# Antibody Fv against Rickettsia prowazekii CspA

The binder covers a face of the cold shock-like protein CspA where aromatic side chains lie exposed on β-strands, bordered by lysines and a short turn. It is an antibody Fv of 236 residues, and numbering runs sequentially along each chain shown, without an antibody numbering scheme.

Target sequence: MATNIVGKVKWYNSTKNFGFIEQDNGGKDVFVHKSAIDAAGLHSLEEGQEVIFDIEEKQGKAYAVNLRVK

Starting design: VH: EVQLVESGGGVVQPGGSLRLSCAASGFTLSSGYMHWVRQAPGKGLEWVSVINSAGNSMYYADSVKGRFSISRDDSKNSLYLQMNSLRTEDTALYYCAKEYGDEDDPESYFDDALDVWGQGTTVTVSS VL: QSVLTQPPSASGTPGQRVTISCSGSSSNIGGFFVNWYQQLPGTAPKLLIYSDDKRPSGVPDRFSGSKSGTSASLAISGLQSEDEADYYCAASDLDSDRVFGGGTKLTVL

Structure prediction before any mutation:
């Protein structure tokens, strides 16, 4: 599990309850679900918002977990 | 023409093993995620397993984890499901299916829609 | 029991509009795309709706999908006798990977 990854919210759609984070290190975009936002005590994410997160692989696909605002 | 053809089903006793095959034509298996989905007689659809486009990440439903193994042979353009320690509740028609989507387009990548299905192969587990 | 709940049956007469509901939770429908599948008797499932509301090529426009919160709906307008089939909703799930609804048998009267 990759930890303490810094990135910026590429987009988040509150109707769909998911979005993607662009990693600062040039890695692949990482999926973020509303559940990770809720667990961080946040209501939503905004395009360009800087975040720190860990990456967990679920169902063969990378998910942002342990989300927190930079 | 895009096609998936399953084979390898049959009748087996509880505790037995079977290996299912799925031959693809009209596309390359490595172009997307491949799934196994099953349907018990008179019942609904149940997801079983997935292998990613690279062939190096595999995932299973809790009901089959530790007993089934999905794999792929790109030289034969074929997908496999090795089923061990079979139980009567594994009796079903087993489909292979191709996931729609491109992992370079994140939105389509996370749309897990199955756009190509085979005809299925029947597995019967009974004493 | 299916994580996604569908009515076990639905019916209509030719020309009518029928809707089939699919009820889930924030861990599936509320956070992932919904797809719908049609299964004609004795055949493999066929993708009918993807990305909540989009139709693959070859699916008539009288089929439409929608989603609100944690529920999804398949609508069939101008009902025809060949629409008699089983219909399944499906979505990814944070905990259960991929889930299907229990299916709805549509009868055309």
């Amino acid at each position: 599990m990759a930890t303490n990854i810094v990135g910026k919210v590429k987009w988040y759609n509150s109707t769909k309850n998911f979005g993607f984070i662009e990693q600062d290190n040039g890695g692949k975009d990482v999926f973020v679900h509303k559940s990770a936002i809720d667990a961080a005590g946040l209501h939503s994410l905004e395009e360009g918002q800087e975040v720190i997160f860990d990456i967990e692989e679920k169902q063969g696909k990378a998910y942002a977990v342990n989300l927190r605002v930079k | 023409e895009v096609q998936l053809v399953e084979s390898g089903g049959g009748v087996v006793q509880p505790g037995g093993s079977l290996r299912l095959s799925c031959a693809a034509s009209g596309f390359t298996l490595s172009s997307g995620y491949m799934h196994w989905v099953r349907q018990a007689p008179g019942k609904g659809l149940e997801w079983v397993s997935v292998i990613n486009s690279a062939g190096n990440s595999m995932y299973y439903a809790d009901s089959v984890k530790g007993r089934f193994s999905i794999s792929r042979d790109d030289s034969k353009n074929s997908l496999y499901l090795q089923m061990n320690s079979l139980r009567t509740e594994d009796t079903a028609l087993y489909y292979c299916a191709k996931e729609y989507g491109d992992e370079d387009d994140p939105e389509s990548y996370f749309d897990d829609a199955l756009d190509v299905w085979g005809q299925g192969t029947t597995v019967t587990v009974s004493s | 029991q299916s994580v996604l709940t569908q009515p076990p049956s639905a019916s209509g007469t030719p020309g009518q509009r029928v809707t089939i509901s699919c009820s889930g939770s924030s861990s599936n429908i509320g956070g992932f795309f919904v797809n719908w599948y049609q299964q004609l008797p004795g055949t493999a499932p066929k993708l009918l709706i993807y990305s909540d509301d989009k139709r693959p090529s070859g699916v008539p426009d009288r089929f439409s999908g929608s989603k609100s919160g944690t529920s999804a709906s398949l609508a069939i307008s101008g009902l025809q006798s060949e629409d008699e089939a089983d219909y399944y909703c499906a979505a990814s799930d944070l905990d259960s990977d991929r889930v299907f609804g229990g299916g709805t048998k549509l009868t055309v009267l």

Every structure and outcome here comes from computational prediction, and none is measured. Each mutant is built on and compared with the parent, meaning the best design up to that point.

## CDR-H3 on the aromatic face

Heavy-chain P106W replaces a proline that rests on the target's Phe20 and Asp29. Relative to the parent, the mutant is predicted to bind worse. It has no reliable modelled pose, and the large indole may simply not fit where the loop lies close to the target.

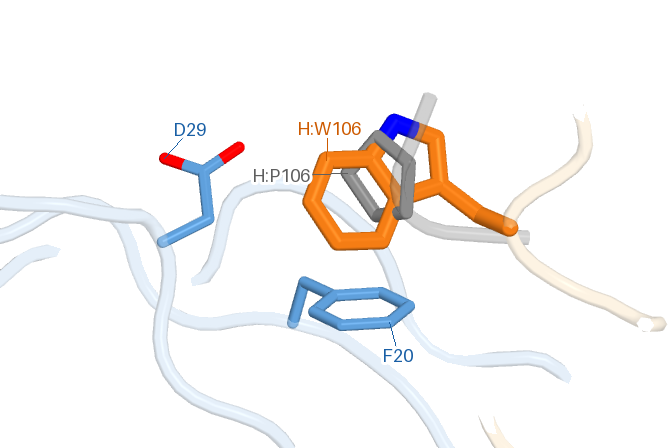
Heavy-chain P106W beside target Phe20 and Asp29, with the old side chain in gray, the new one in orange and target residues in blue. Here and below, any dashes link polar atoms that lie close in one sampled model; some don't hold up in repeat predictions, and the text doesn't count them.

Heavy-chain F110L removes a ring that lies against target Phe20, Phe31, Lys61 and Tyr63. This variant loses predicted affinity. Its placement is uncertain, but a shorter, branched side chain may fill this aromatic patch poorly.

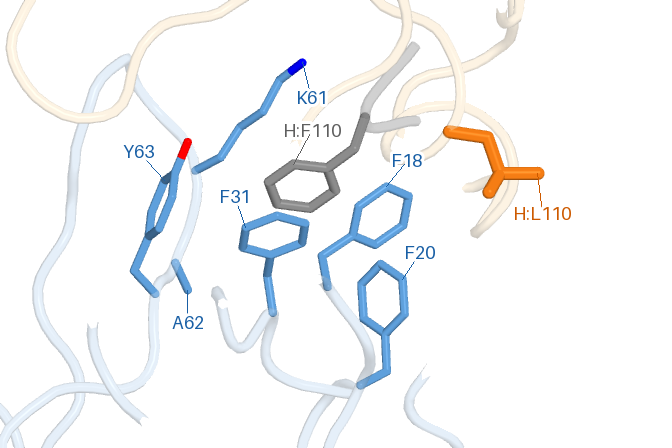
Heavy-chain F110L, laid onto the parent's pose, among target Phe20, Phe31, Lys61 and Tyr63.

Heavy-chain F110M changes the same phenylalanine. It is expected to strengthen the complex, and the mutant becomes the parent. Methionine touches the same target residues, and light-chain Arg98 gains a hydrogen bond to the backbone of target Gln59. A long, unbranched side chain can probably adapt to the patch in a way leucine cannot.

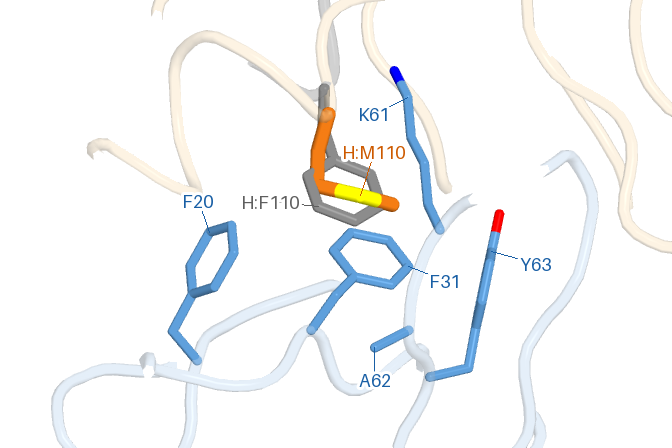
Heavy-chain F110M among target Phe20, Phe31, Lys61 and Tyr63.

## Around the target's Gln59–Lys61 turn

Heavy-chain Y33R + E107I, together with light-chain R98W, changes residues that all form hydrogen bonds. Tyr33 bonds to the backbone of target Gly60 and packs against Gly60 and Lys61. Glu107 bonds to target Trp11 and touches Trp11 and Phe20, while Arg98 bonds to the Gln59 backbone despite the like charge of nearby Lys61.

Against the parent, predicted binding is far worse, and no dependable pose emerges. Lost hydrogen bonds or a new positive charge near target Lys61 could be responsible, but the mutations cannot be separated.

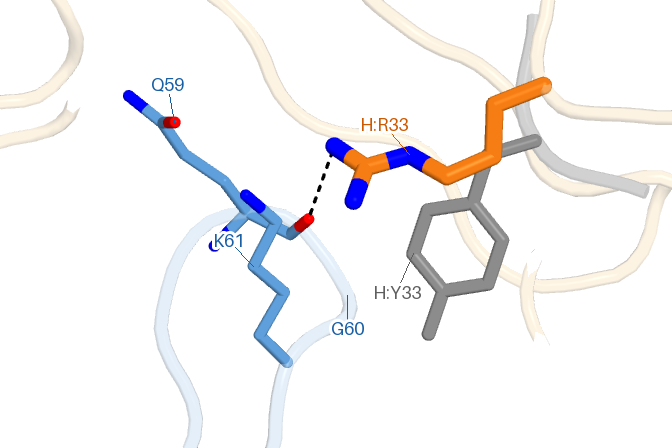
Heavy-chain Y33R near target Gln59, Gly60 and Lys61.

Heavy-chain Y33H + D111N with light-chain R98Y again replaces Tyr33 and Arg98, along with an aspartate that only grazes target Lys61. The variant loses much of its predicted affinity and cannot be placed with confidence. As before, the mutations disturb the residues that hold the backbone of the target's turn, which suggests a shared cause without proving one.

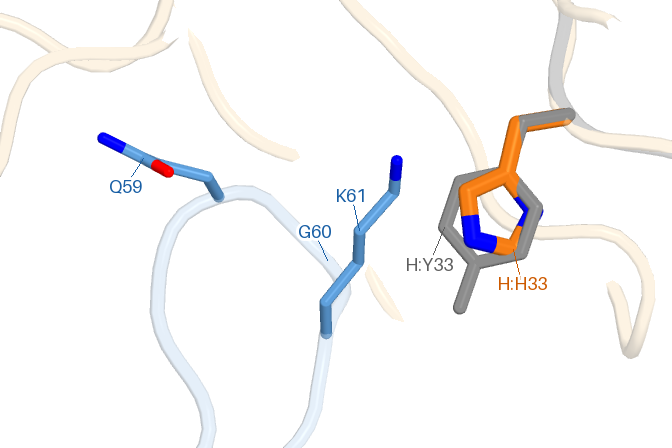
Heavy-chain Y33H, laid onto the parent's pose, near target Gln59, Gly60 and Lys61.

Heavy-chain E99Y removes a salt bridge to target Lys61. It is expected to leave the strength of the complex about unchanged, so the parent stays. Tyr99 makes no lasting contact and the binder shifts, bringing heavy-chain Tyr109 onto target Phe20, Phe31 and Tyr63. Heavy-chain Tyr33 and Ser57 lose their hydrogen bonds to target Gly60 and Glu57, so new packing apparently offsets lost polar contacts.

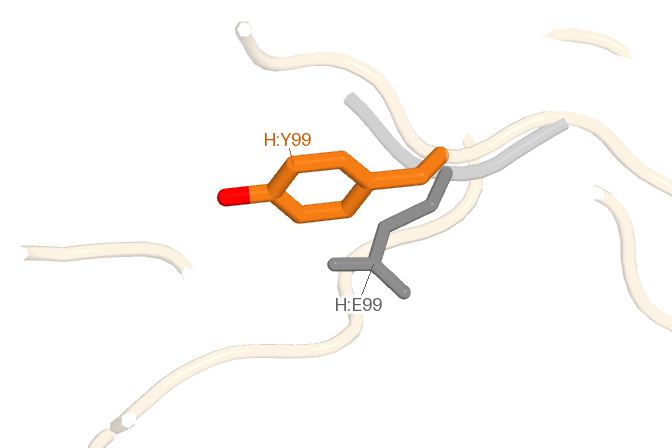
Heavy-chain E99Y, with the parent laid onto the new pose and no target residue near enough to draw.

Heavy-chain Y59H + D111S comes with light-chain F32M. In the parent, Tyr59 lies against target Gln59 and Gly60, Asp111 brushes Lys61, and Phe32 covers Phe31, His33 and Tyr63. The mutant is predicted to bind better and takes over as parent.

His59 keeps the packing and adds a hydrogen bond to the target Gly60 backbone, while Ser111 has no steady contact. Met32 retains target Phe31 and Tyr63, and light-chain Leu94 now reaches Tyr63 too. The added bond may help, although heavy-chain Asp104 and Glu107 lose polar contacts and this mutant isolates no single cause.

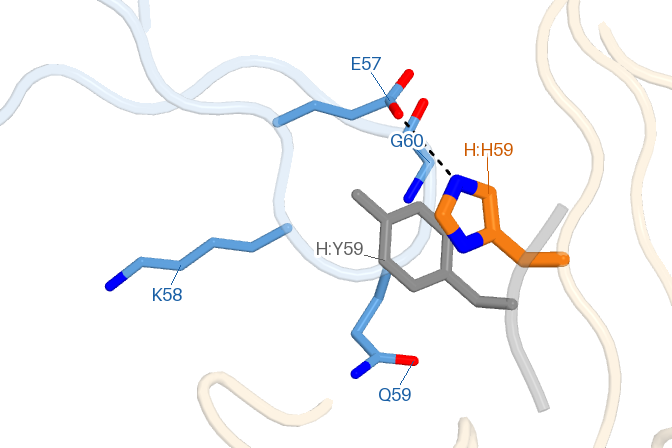
Heavy-chain Y59H beside target Glu57, Lys58, Gln59 and Gly60.

## CDR-H3 and its flanking loops

Heavy-chain P106A + M110Y is combined with light-chain R94's precursor change, L94R. Pro106 touches target Phe20, Met110 sits among Phe20, Phe31, Lys61 and Tyr63, and Leu94 leans on His33 and Tyr63. The variant gains predicted affinity, and all three mutations are carried forward.

Ala106 still touches target Phe20, and Arg94 hydrogen-bonds to His33. Tyr110 keeps methionine's contacts and adds a hydrogen bond to the backbone of target Ala62, plausibly a good use of a ring with a polar tip. Heavy-chain Asp104 also regains a salt bridge to target Lys28. The gain belongs to the combination.

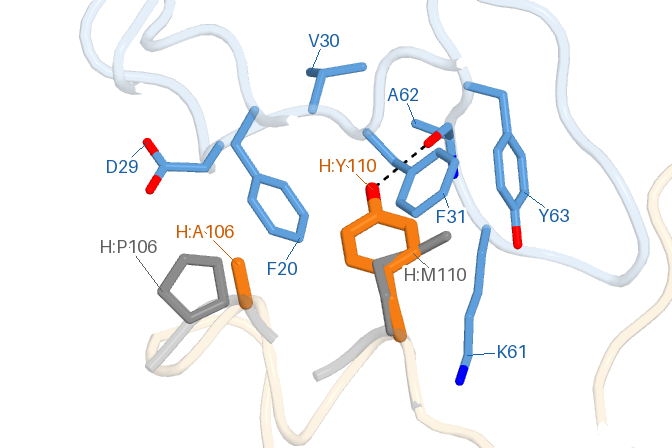
Heavy-chain M110Y + P106A against target Phe20, Phe31, Lys61, Ala62 and Tyr63.

Heavy-chain S57V + Y109S + Y110L replaces a serine that hardly reaches target Gln59 and Gly60, a tyrosine that packs against Lys61 and bonds to it through its backbone, and the tyrosine on the aromatic patch. It is expected to weaken the complex greatly. No trustworthy pose results. Stripping both rings probably costs packing, consistent with the earlier Leu110 mutant, though each mutation's share is unknown.

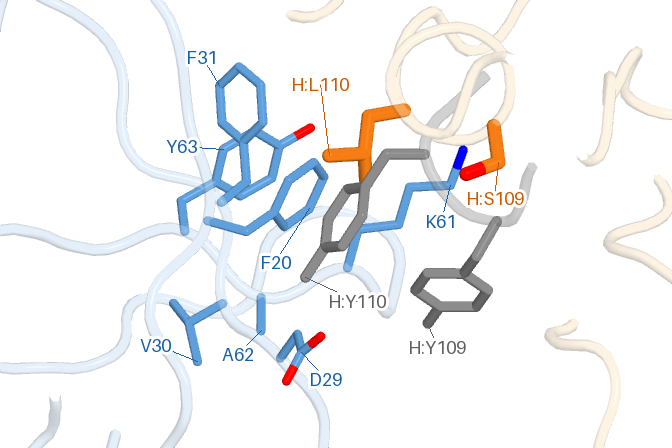
Heavy-chain Y110L + Y109S near target Phe20, Phe31, Lys61 and Tyr63.

Heavy-chain A106P returns proline in place of the alanine touching target Phe20. Compared with the parent, it binds far worse in the prediction. Proline still meets Phe20, but the pose moves: heavy-chain Glu103 and Asp104 lose target Lys28, and Glu107 loses Trp11. In this background, proline's rigid backbone may keep the loop from reaching those residues. Together with the tryptophan result, this points to a small, less constrained residue at 106.

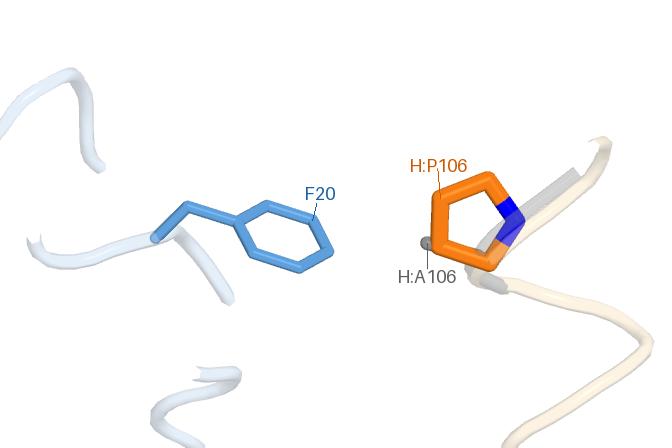
Heavy-chain A106P beside target Phe20, with the parent laid onto the new pose.

## The rim of the interface

Heavy-chain S57Y is paired with light-chain D52E + R98P. Ser57 only skims target Gln59 and Gly60, Asp52 forms a salt bridge with Lys16, and Arg98 hydrogen-bonds to Gln59. The variant suffers a large loss of predicted affinity, and its pose is unresolved. Added bulk at 57, a longer acid at 52 or a proline distorting CDR-L3 could each contribute.

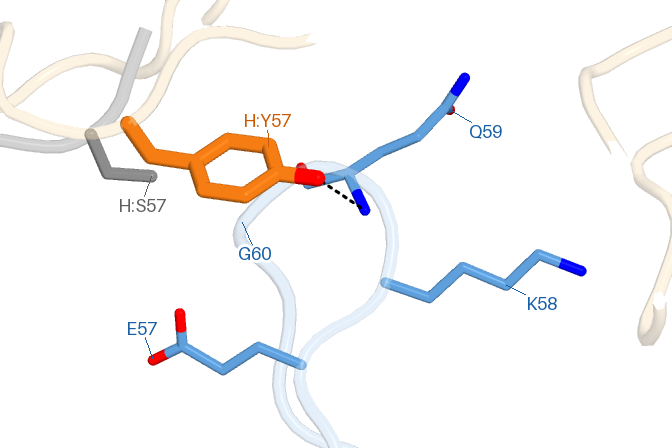
Heavy-chain S57Y near target Glu57, Lys58, Gln59 and Gly60.

Heavy-chain H59Y reverts the histidine that packs against target Gln59 and bonds to the Gly60 backbone. It is expected to weaken the complex. Tyrosine makes the same contacts, so these do not explain the preference. The larger ring may act indirectly, since packing is redistributed elsewhere and light-chain Met32 loses target Phe31.

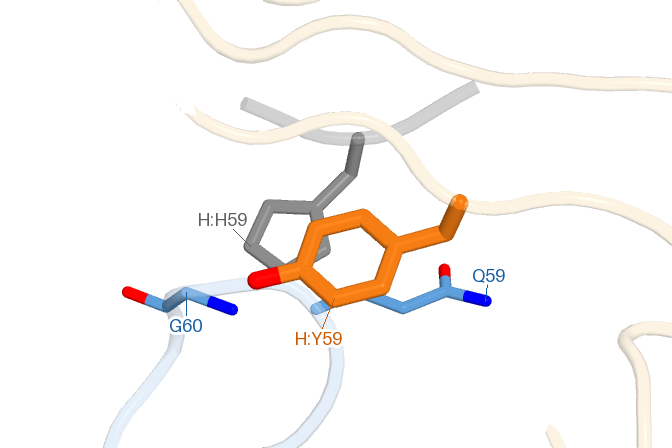
Heavy-chain H59Y beside target Gln59 and Gly60.

Light-chain S26G removes a side chain in marginal contact with target His33. Predicted binding is about the same as the parent's, and the mutation is not kept. Glycine has no stable contact, and the serine probably contributes little.

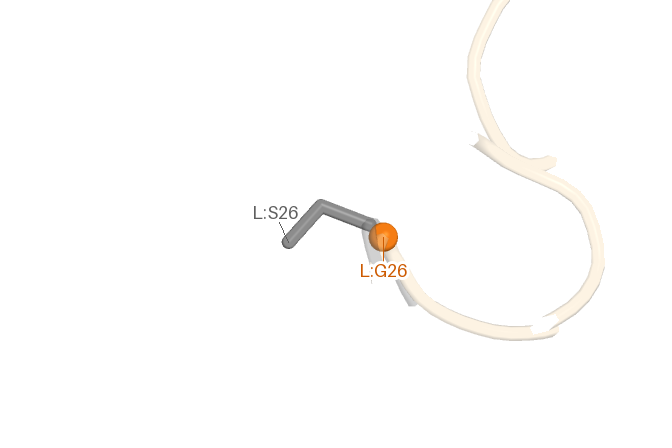
Light-chain S26G, with no target residue near enough to draw.

Heavy-chain Y33H, now alone, replaces the tyrosine that bonds to the target Gly60 backbone and packs against Gly60 and Lys61. The variant loses predicted affinity. Histidine retains only the Lys61 packing, and the binder shifts, rearranging its salt bridges. The shorter side chain likely cannot reach the backbone as tyrosine's hydroxyl does.

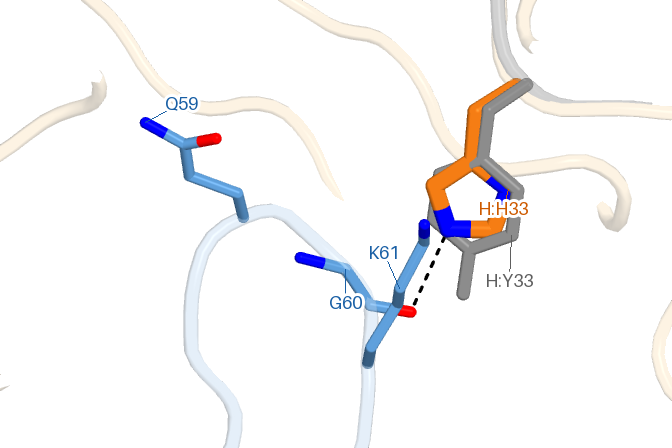
Heavy-chain Y33H near target Gln59, Gly60 and Lys61, with the parent laid onto the new pose.

## CDR-L3 between target His33 and Gln59

Light-chain R94L reverts the arginine that touches and hydrogen-bonds to target His33. It is expected to strengthen the complex greatly, and the mutant becomes the parent.

Leucine keeps only the packing against His33. However, light-chain Asp97 now touches target Gln59, Arg98 moves its hydrogen bond to the Gln59 backbone, and heavy-chain Ser57 again bonds to Glu57. A compact nonpolar residue probably lets the binder seat better against the turn. The arginine thus appears to have been a liability carried along with helpful mutations.

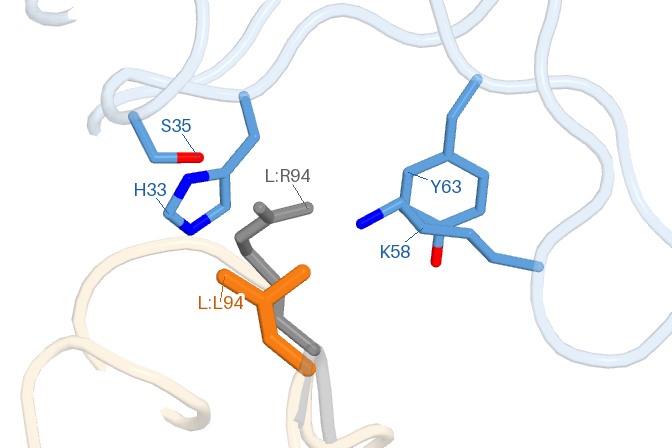
Light-chain R94L near target His33, Ser35, Lys58 and Tyr63.

Light-chain R98G removes the arginine that packs against target Gln59 and bonds to its backbone, close to the positive Lys61. Relative to the parent, modelled binding is far worse. Glycine scarcely reaches Gln59, and heavy-chain Ser57 and Asp104 lose their links to target Glu57 and Lys28. Arginine's hold on the turn seems to outweigh any repulsion, and glycine may also loosen the loop.

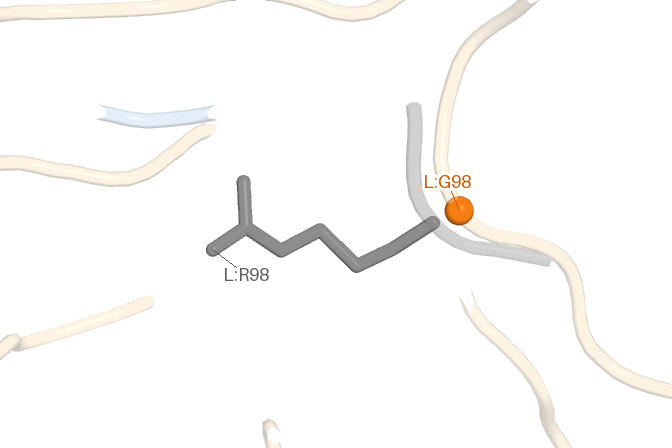
Light-chain R98G, with the parent laid onto the new pose and no target residue near enough to draw.

## The whole complex

The best design is the R94L mutant. It differs from the start by heavy-chain Y59H + P106A + F110Y + D111S and light-chain F32M. It is predicted to bind far better than the start, with a confidently modelled interface.

Final design: VH: EVQLVESGGGVVQPGGSLRLSCAASGFTLSSGYMHWVRQAPGKGLEWVSVINSAGNSMHYADSVKGRFSISRDDSKNSLYLQMNSLRTEDTALYYCAKEYGDEDDAESYYSDALDVWGQGTTVTVSS VL: QSVLTQPPSASGTPGQRVTISCSGSSSNIGGMFVNWYQQLPGTAPKLLIYSDDKRPSGVPDRFSGSKSGTSASLAISGLQSEDEADYYCAASDLDSDRVFGGGTKLTVL

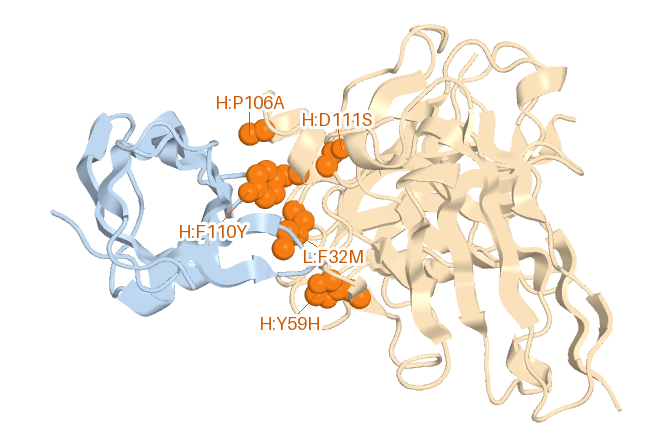
The final complex, with the target in pale blue, the binder in pale orange and side chains that differ from the start as orange spheres.

## What CspA wants from a binder

On the aromatic face around target Phe20 and Phe31, the predictions favor tyrosine or methionine at heavy-chain 110, and alanine at 106 alongside Tyr110. Beside target His33, they favor a nonpolar leucine at light-chain 94.

At the target's Gln59–Lys61 turn, they favor side chains that both pack and hydrogen-bond to the backbone: heavy-chain Tyr33 and His59, and light-chain Arg98. Acidic residues meet target Lys16, Lys28 and Lys61 in the best model, although heavy-chain Glu99 can give way to tyrosine with little predicted change.

The predictions argue against tryptophan or proline at heavy-chain 106, leucine at 110 and histidine at 33, and against arginine at light-chain 94 or glycine at 98.